# Minibinder variants against a Yersiniaceae YjbD family protein

## The starting interface

The starting design was a 91-residue minibinder that laid its helices 1 and 3 against a YjbD family (DUF3811) protein from Yersiniaceae. All structures and binding effects described here were predicted by computation, and none was measured.

Target sequence: MKKLTLKDMTESEQREVKTELDRARKHHGRPLTNAEQNRVKDEAIERIMAAREKIAKVARAERKAKRAQPTSATFSWTASISTRPHR

Starting binder sequence: SLEEEDEELIDVFTELFYERLMGVGGVSSKTYSRAEVRRTVRAVVRRRRAAAGADEDVSPLKLYDASMAFQSRVIDMLLNGESVDLLKLAQ

Structure prediction before any mutation:
Amino acid sequence: MKKLTLKDMTESEQREVKTELDRARKHHGRPLTNAEQNRVKDEAIERIMAAREKIAKVARAERKAKRAQPTSATFSWTASISTRPHR
Amino acid sequence: SLEEEDEELIDVFTELFYERLMGVGGVSSKTYSRAEVRRTVRAVVRRRRAAAGADEDVSPLKLYDASMAFQSRVIDMLLNGESVDLLKLAQ
């Protein structure tokens, strides 16, 4: 699968990658090698991609819940409380 | 519900923020607990929603962007050697 490039990310996401690189440079106390830079960048991008996926999942679930909510959910909840010993 | 969905987003944002914080030299779980970070992220989400006008639909991506902007502000302050009270700054 293709990774996000910096051009594909929002300004806030680009700043996260930059901050991660700056933090790593400070931790090492020297310029990072190309391999180190790529590793830090890849790890930050992976976290961003994982977060975007989770956010998209929440957004899709929200739209589905709005469509389903007005029908029987409220009445079913009330009936479930009255007929089941579970809370 | 909207509150339950925000809590899921808050969990996602908290995981990101906590990992970023723990990567800053001199910061540990004794500096900021995960629970404190979560309360901070919740405050940021609430503030962004409160700032929205009646006509603005605050999507999960807008909440993400607000959270990321706040996180970057905090990280910049810490890298400059400032002490940061997360909850006070978020409110």

On binder helix 1, L9, V12, F13 and L16 formed a nonpolar strip against target R47, A51, K54, I55 and V58. Binder E15 made a salt bridge with target K54, binder E5 lay against target E62, and binder R20 reached target E16 and R23.

On helix 3, binder Y64 and D65 hydrogen-bonded to target E13 and S12, respectively. Binder P60, M68, I75 and L79 rested in turn on target A59, E16, T19 and K26.

Each variant was made from the best design so far, called the parent, and compared with it. Only improvements were carried forward.

## Helix 3 and the region around target R23

The first change to the binder was M68->Y, and the predicted outcome was a decline in binding. This helix 3 methionine had rested against target E16. The tyrosine variant could not be placed reliably on the target, so its contacts were unknown. A rigid ring may have fitted poorly where a flexible chain had sat.

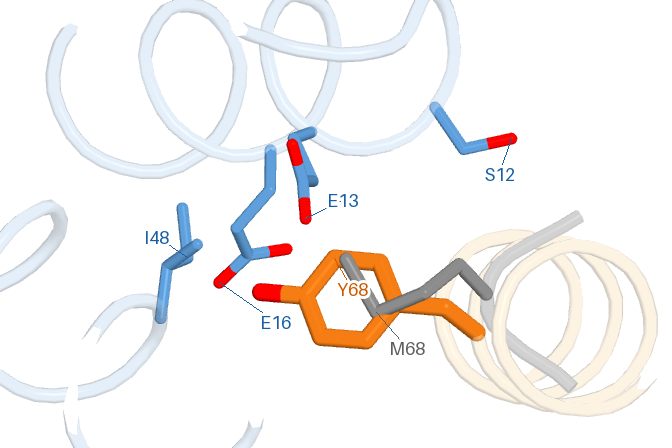
M68->Y, with the old side chain in gray, the new one in orange, and target S12, E13, E16 and I48 in blue. Throughout, dashed lines are the polar contacts of just the one model drawn; the description keeps to bonds found in a majority of the models.

With V24->L in place, the binder matched the parent in predicted binding. The valine, in a loop, had only grazed target R23, whereas the longer leucine lay against it. That extra contact brought no evident benefit.

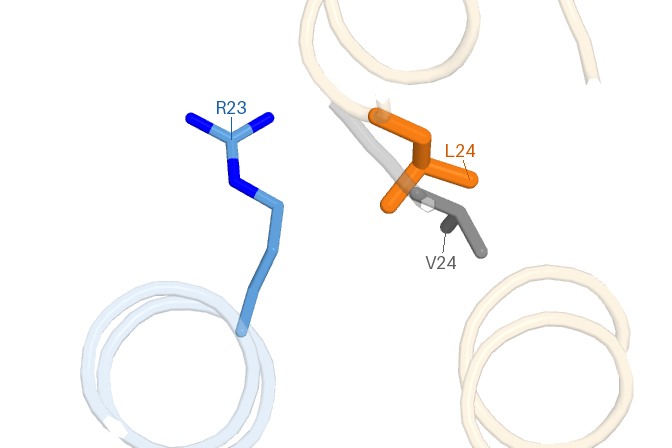
V24->L beside target R23.

Introducing S72->N raised predicted binding to the target. Serine on helix 3 had scarcely reached target R15. Asparagine settled against target R15 and E16 and hydrogen-bonded to the backbone of target S12. Its amide probably spanned a gap that the short serine could not, and this variant became the parent.

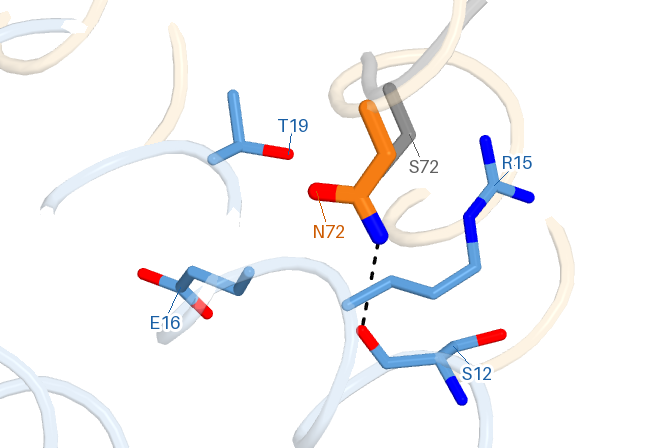
S72->N with target S12, R15, E16 and T19.

The change G23->W made no appreciable difference to modelled binding. At the end of helix 1, glycine had formed a backbone hydrogen bond to target R23. Tryptophan leaned against that arginine instead, perhaps trading one interaction for another of similar worth.

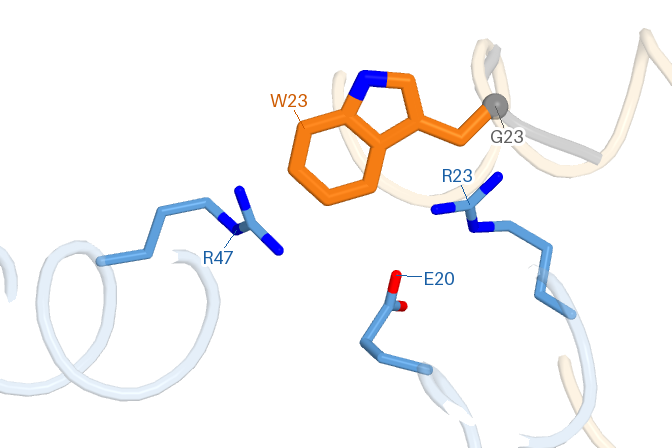
G23->W near target E20, R23 and R47.

## The binding faces of helices 1 and 3

With V12->E in place, the binder was predicted to underperform the parent. Like valine, the glutamate on helix 1 lay against target K54, and it added a salt bridge to that lysine. However, binder E15 lost its own bridge there, and binder L9 and L16 came away from target I55 and R47. Despite some new helix 3 contacts, a charge within the nonpolar strip seemed to disturb its neighbours while merely taking over an existing ion pair.

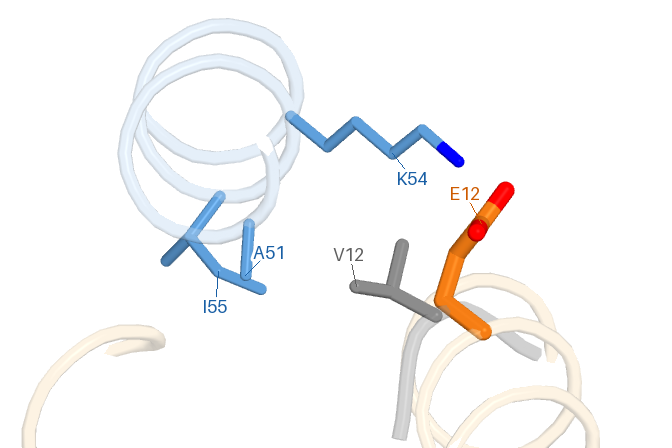
V12->E with target A51, K54 and I55.

Introducing N72->D lowered computed binding. The aspartate on helix 3 formed a salt bridge with target R15 and still hydrogen-bonded to target S12, but the bond to that residue's backbone was gone and the pose shifted. Binder R20, D65 and M68 lost their respective contacts with target E20, S12 and E16. Asparagine's side chain can donate a hydrogen bond and aspartate's cannot, which may explain the preference for the amide.

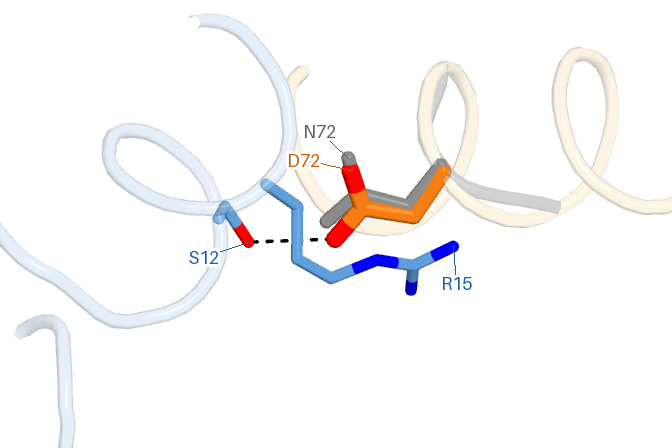
N72->D with target S12 and R15, the old binder laid onto the new pose.

For L79->F, the predicted outcome was weaker binding. Leucine, late in helix 3, had nestled among target D22, R23 and K26 and made a backbone hydrogen bond to K26. Phenylalanine touched target T19 and R23, giving up D22 and K26, and the salt bridge from binder R20 to target E20 also broke. The flat ring apparently suited this spot less well than a branched chain.

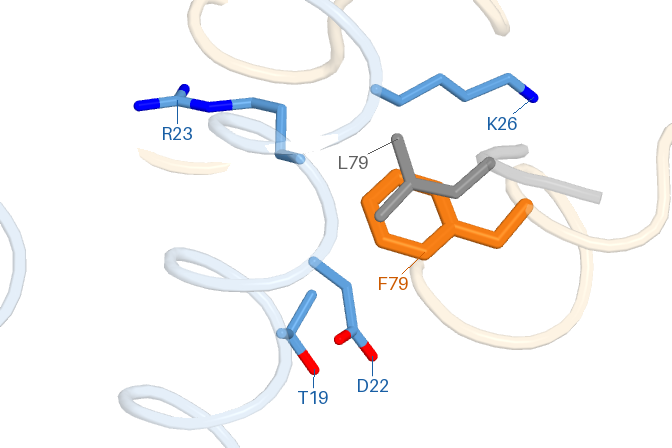
L79->F among target T19, D22, R23 and K26.

Carrying R20->H, the binder fell behind the parent in predicted binding. In the parent, this helix 1 arginine lay against target E16 and formed a salt bridge with target E20. Histidine kept the first contact but lost the bridge. Being shorter and mostly uncharged, it was probably a poorer partner for the two glutamates, and a new bridge from binder D76 to target R15 did not compensate.

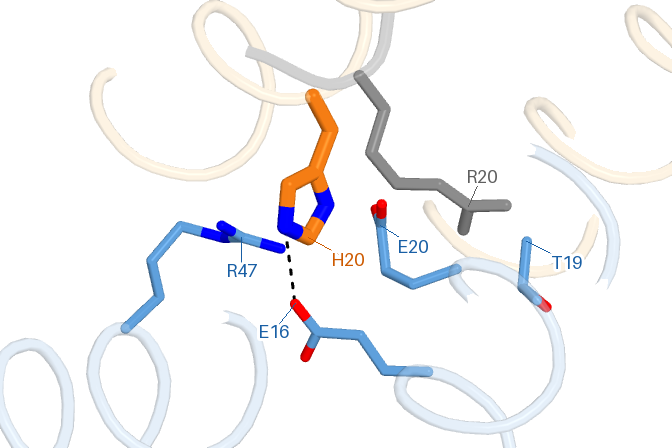
R20->H with target E16, T19, E20 and R47.

Introducing R20->E reduced modelled binding. The new glutamate found salt bridges with target R23 and R47, but it also put a negative charge close to target E16 and E20, where arginine had supplied a positive one. Repulsion from that acidic pair likely outweighed the new bridges.

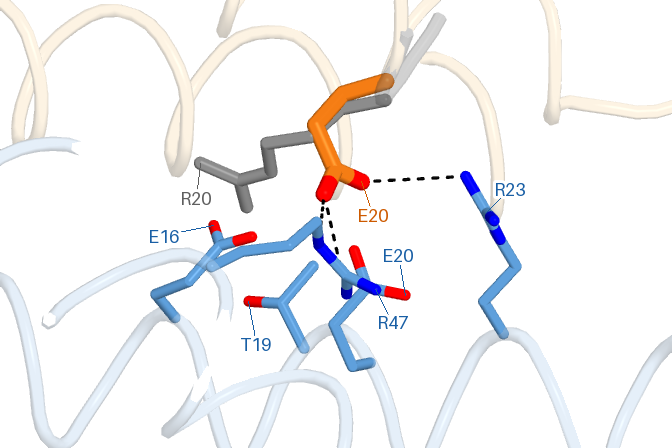
R20->E with target E16, T19, E20, R23 and R47.

## Around target I55, R23 and T19

The binder next received L61->F, and the predicted outcome was an improvement. Leucine, early in helix 3, had only brushed target I55. Phenylalanine covered both I55 and A56 of the target, while binder P60 gained contact with target A59 and binder L16 moved from target R47 to A51. The larger side chain plausibly buried more of this nonpolar patch. The change joined S72->N in the parent.

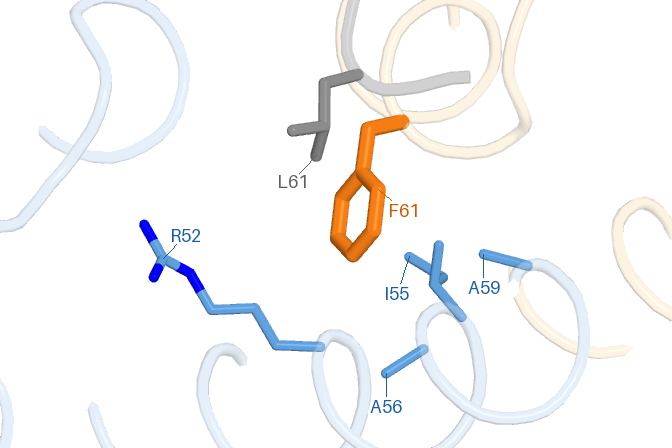
L61->F with target R52, I55, A56 and A59.

With G23->S in place, predicted binding was level with the parent's. Serine preserved the backbone hydrogen bond from the end of helix 1 to target R23 and added a side-chain bond and some packing there. As with tryptophan, a side chain at this position seemed to be tolerated without contributing much.

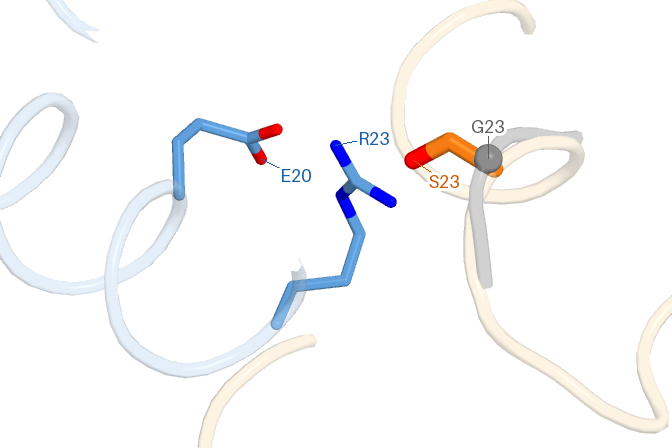
G23->S beside target E20 and R23.

Introducing D76->S left computed binding intact. The helix 3 aspartate had been near the like charge of target D22, whereas serine made only a glancing contact with target T19. Any repulsion it relieved was presumably weak.

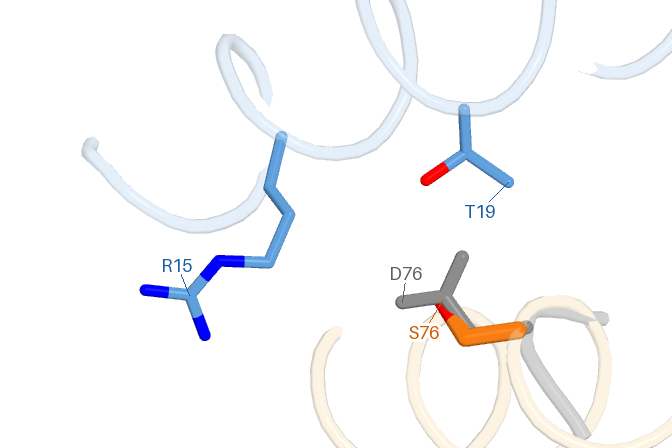
D76->S near target R15 and T19.

After the change Y64->R, predicted binding was essentially unchanged. Tyrosine on helix 3 had lain against target E13 and I55 and hydrogen-bonded to E13. Arginine kept only the I55 contact, but binder M68 now met target E13 and binder R20 gained a salt bridge with target E16. Arginine's long aliphatic stem may have stood in for part of the ring.

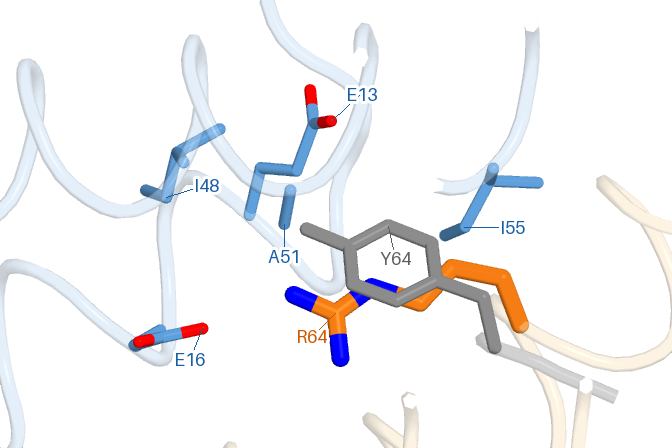
Y64->R with target E13, E16, I48, A51 and I55.

## The target segments V58 to K66 and T10 to E20

With E5->Y in place, the binder was predicted to outperform the parent. Near the start of helix 1, glutamate had contacted target V58 and E62 and hydrogen-bonded to the E62 backbone, bringing two negative charges together. Tyrosine lay across target V58, A61, E62 and A65 and bonded to the A61 backbone. Broader packing and the removal of repulsion could both have helped, and the change was carried forward.

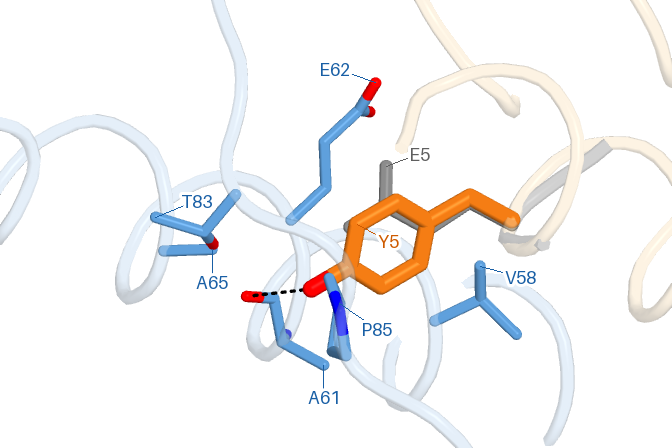
E5->Y with target V58, A61, E62 and A65, the old binder laid onto the new pose.

Introducing D65->I lowered predicted binding. The helix 3 aspartate had hydrogen-bonded to target S12, which isoleucine hardly touched. A hydrocarbon side chain offers a serine hydroxyl no partner, and that loss probably mattered more than the new bonds from binder D76 to target R15 and T19.

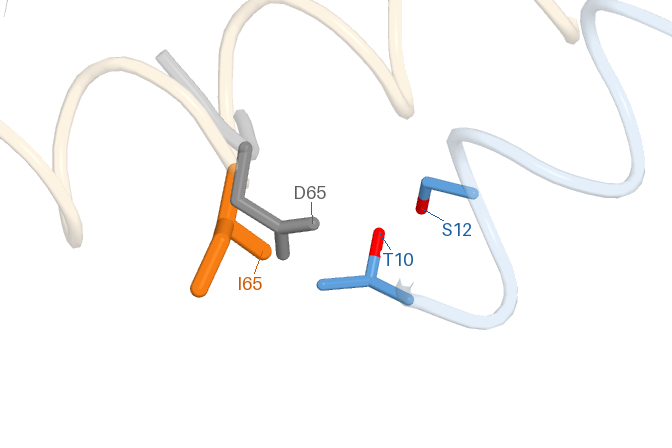
D65->I beside target T10 and S12.

The change Y64->V produced a large decline in modelled binding. Valine still touched target I55 but no longer reached target E13, and binder M68 moved from target E16 to E13. Arginine had also given up the E13 hydrogen bond at no predicted cost, so that bond alone was an unlikely explanation. More plausibly, valine was too short to fill the space between helix 3 and the target.

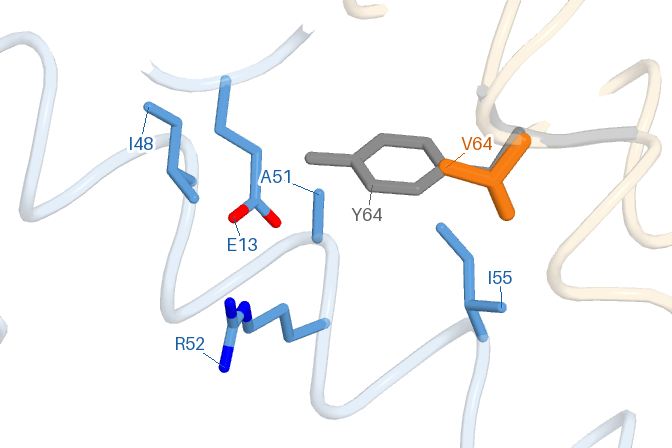
Y64->V with target E13, I48, A51, R52 and I55.

Bearing D57->N, the binder kept pace with the parent in predicted binding. Both versions of this loop residue only skimmed target K66, which suggested that its charge mattered little. A salt bridge appeared between binder D76 and target R15 without a net gain.

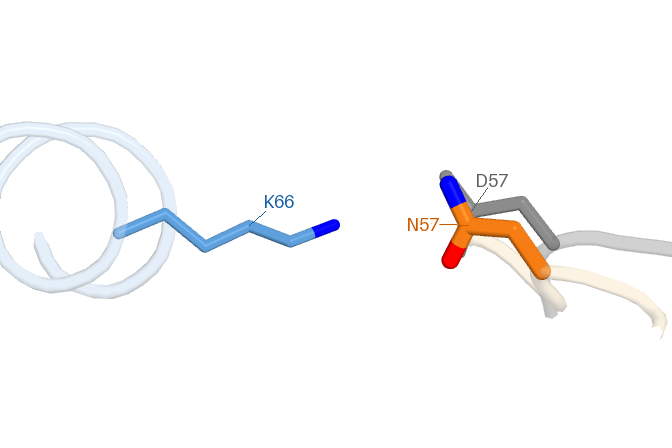
D57->N near target K66.

Introducing R20->K preserved predicted binding. Like arginine, lysine reached from helix 1 to lie against target E16, although its salt bridge went to E16 in place of target E20. Taken with the histidine and glutamate variants, this suggested that the position needed a long, positively charged side chain, and that either target glutamate could be its partner.

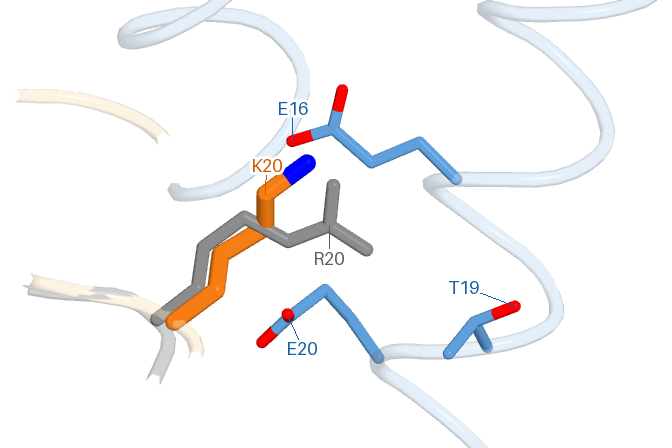
R20->K with target E16, T19 and E20.

For D65->F, the computed outcome was a steep drop in binding. The hydrogen bond from this helix 3 position to target S12 disappeared, and the ring lay against T10 in a target loop. As with isoleucine, the missing polar partner was a likely cause. The contacts did not show why the penalty was so much larger, though the ring's bulk may have contributed.

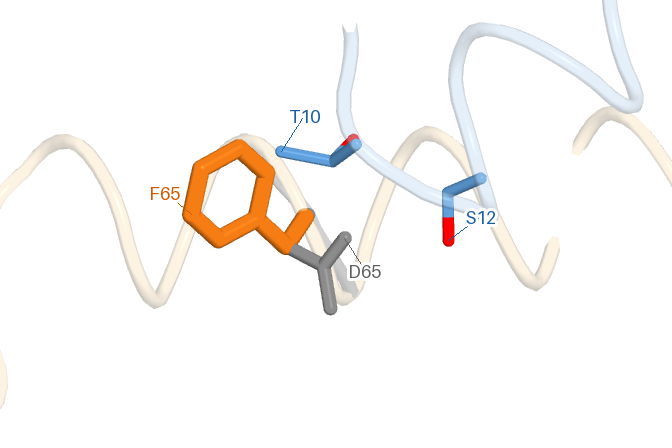
D65->F beside target T10 and S12.

## The whole interface

The best design was E5->Y + L61->F + S72->N. It was predicted to bind far better than the starting design, and its interface was modelled with confidence.

Final binder sequence: SLEEYDEELIDVFTELFYERLMGVGGVSSKTYSRAEVRRTVRAVVRRRRAAAGADEDVSPFKLYDASMAFQNRVIDMLLNGESVDLLKLAQ

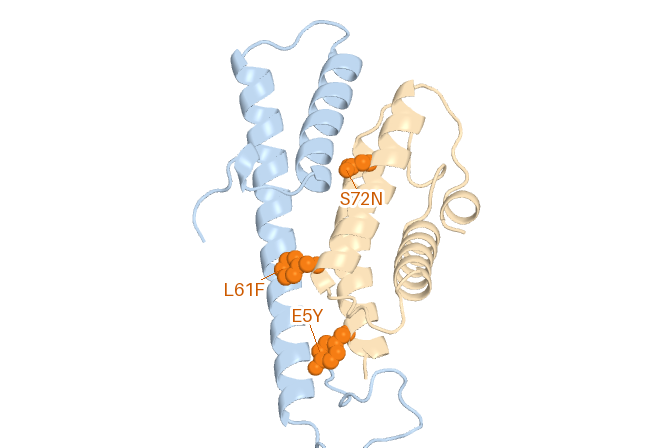
The final complex, with the target in pale blue, the binder in pale orange, and the side chains from E5->Y + L61->F + S72->N as orange spheres.

The predictions favored nonpolar cover for the target helix around A51, I55 and V58. Binder L9, V12, F13 and L16 supplied it, flanked by the salt bridge from binder E15 to target K54. Aromatic rings at binder positions 61 and 5 extended that cover to target A56, A61 and A65.

Along the polar target stretch from S12 to K26, the predictions favored specific partners on the binder: arginine or lysine at 20, a hydrogen-bonding aspartate at 65 and a neutral amide at 72. They also favored a long side chain such as tyrosine or arginine at binder position 64, methionine at 68 and leucine at 79. Binder positions 23, 24, 57 and 76 tolerated the changes tried.

By the same predictions, the things to avoid on the binder were acids at 12, 20 or 72, histidine at 20, and the aromatic replacements tried at 68 and 79. Nonpolar residues at 65 were also disfavored, with phenylalanine there and a short valine at 64 costing the most.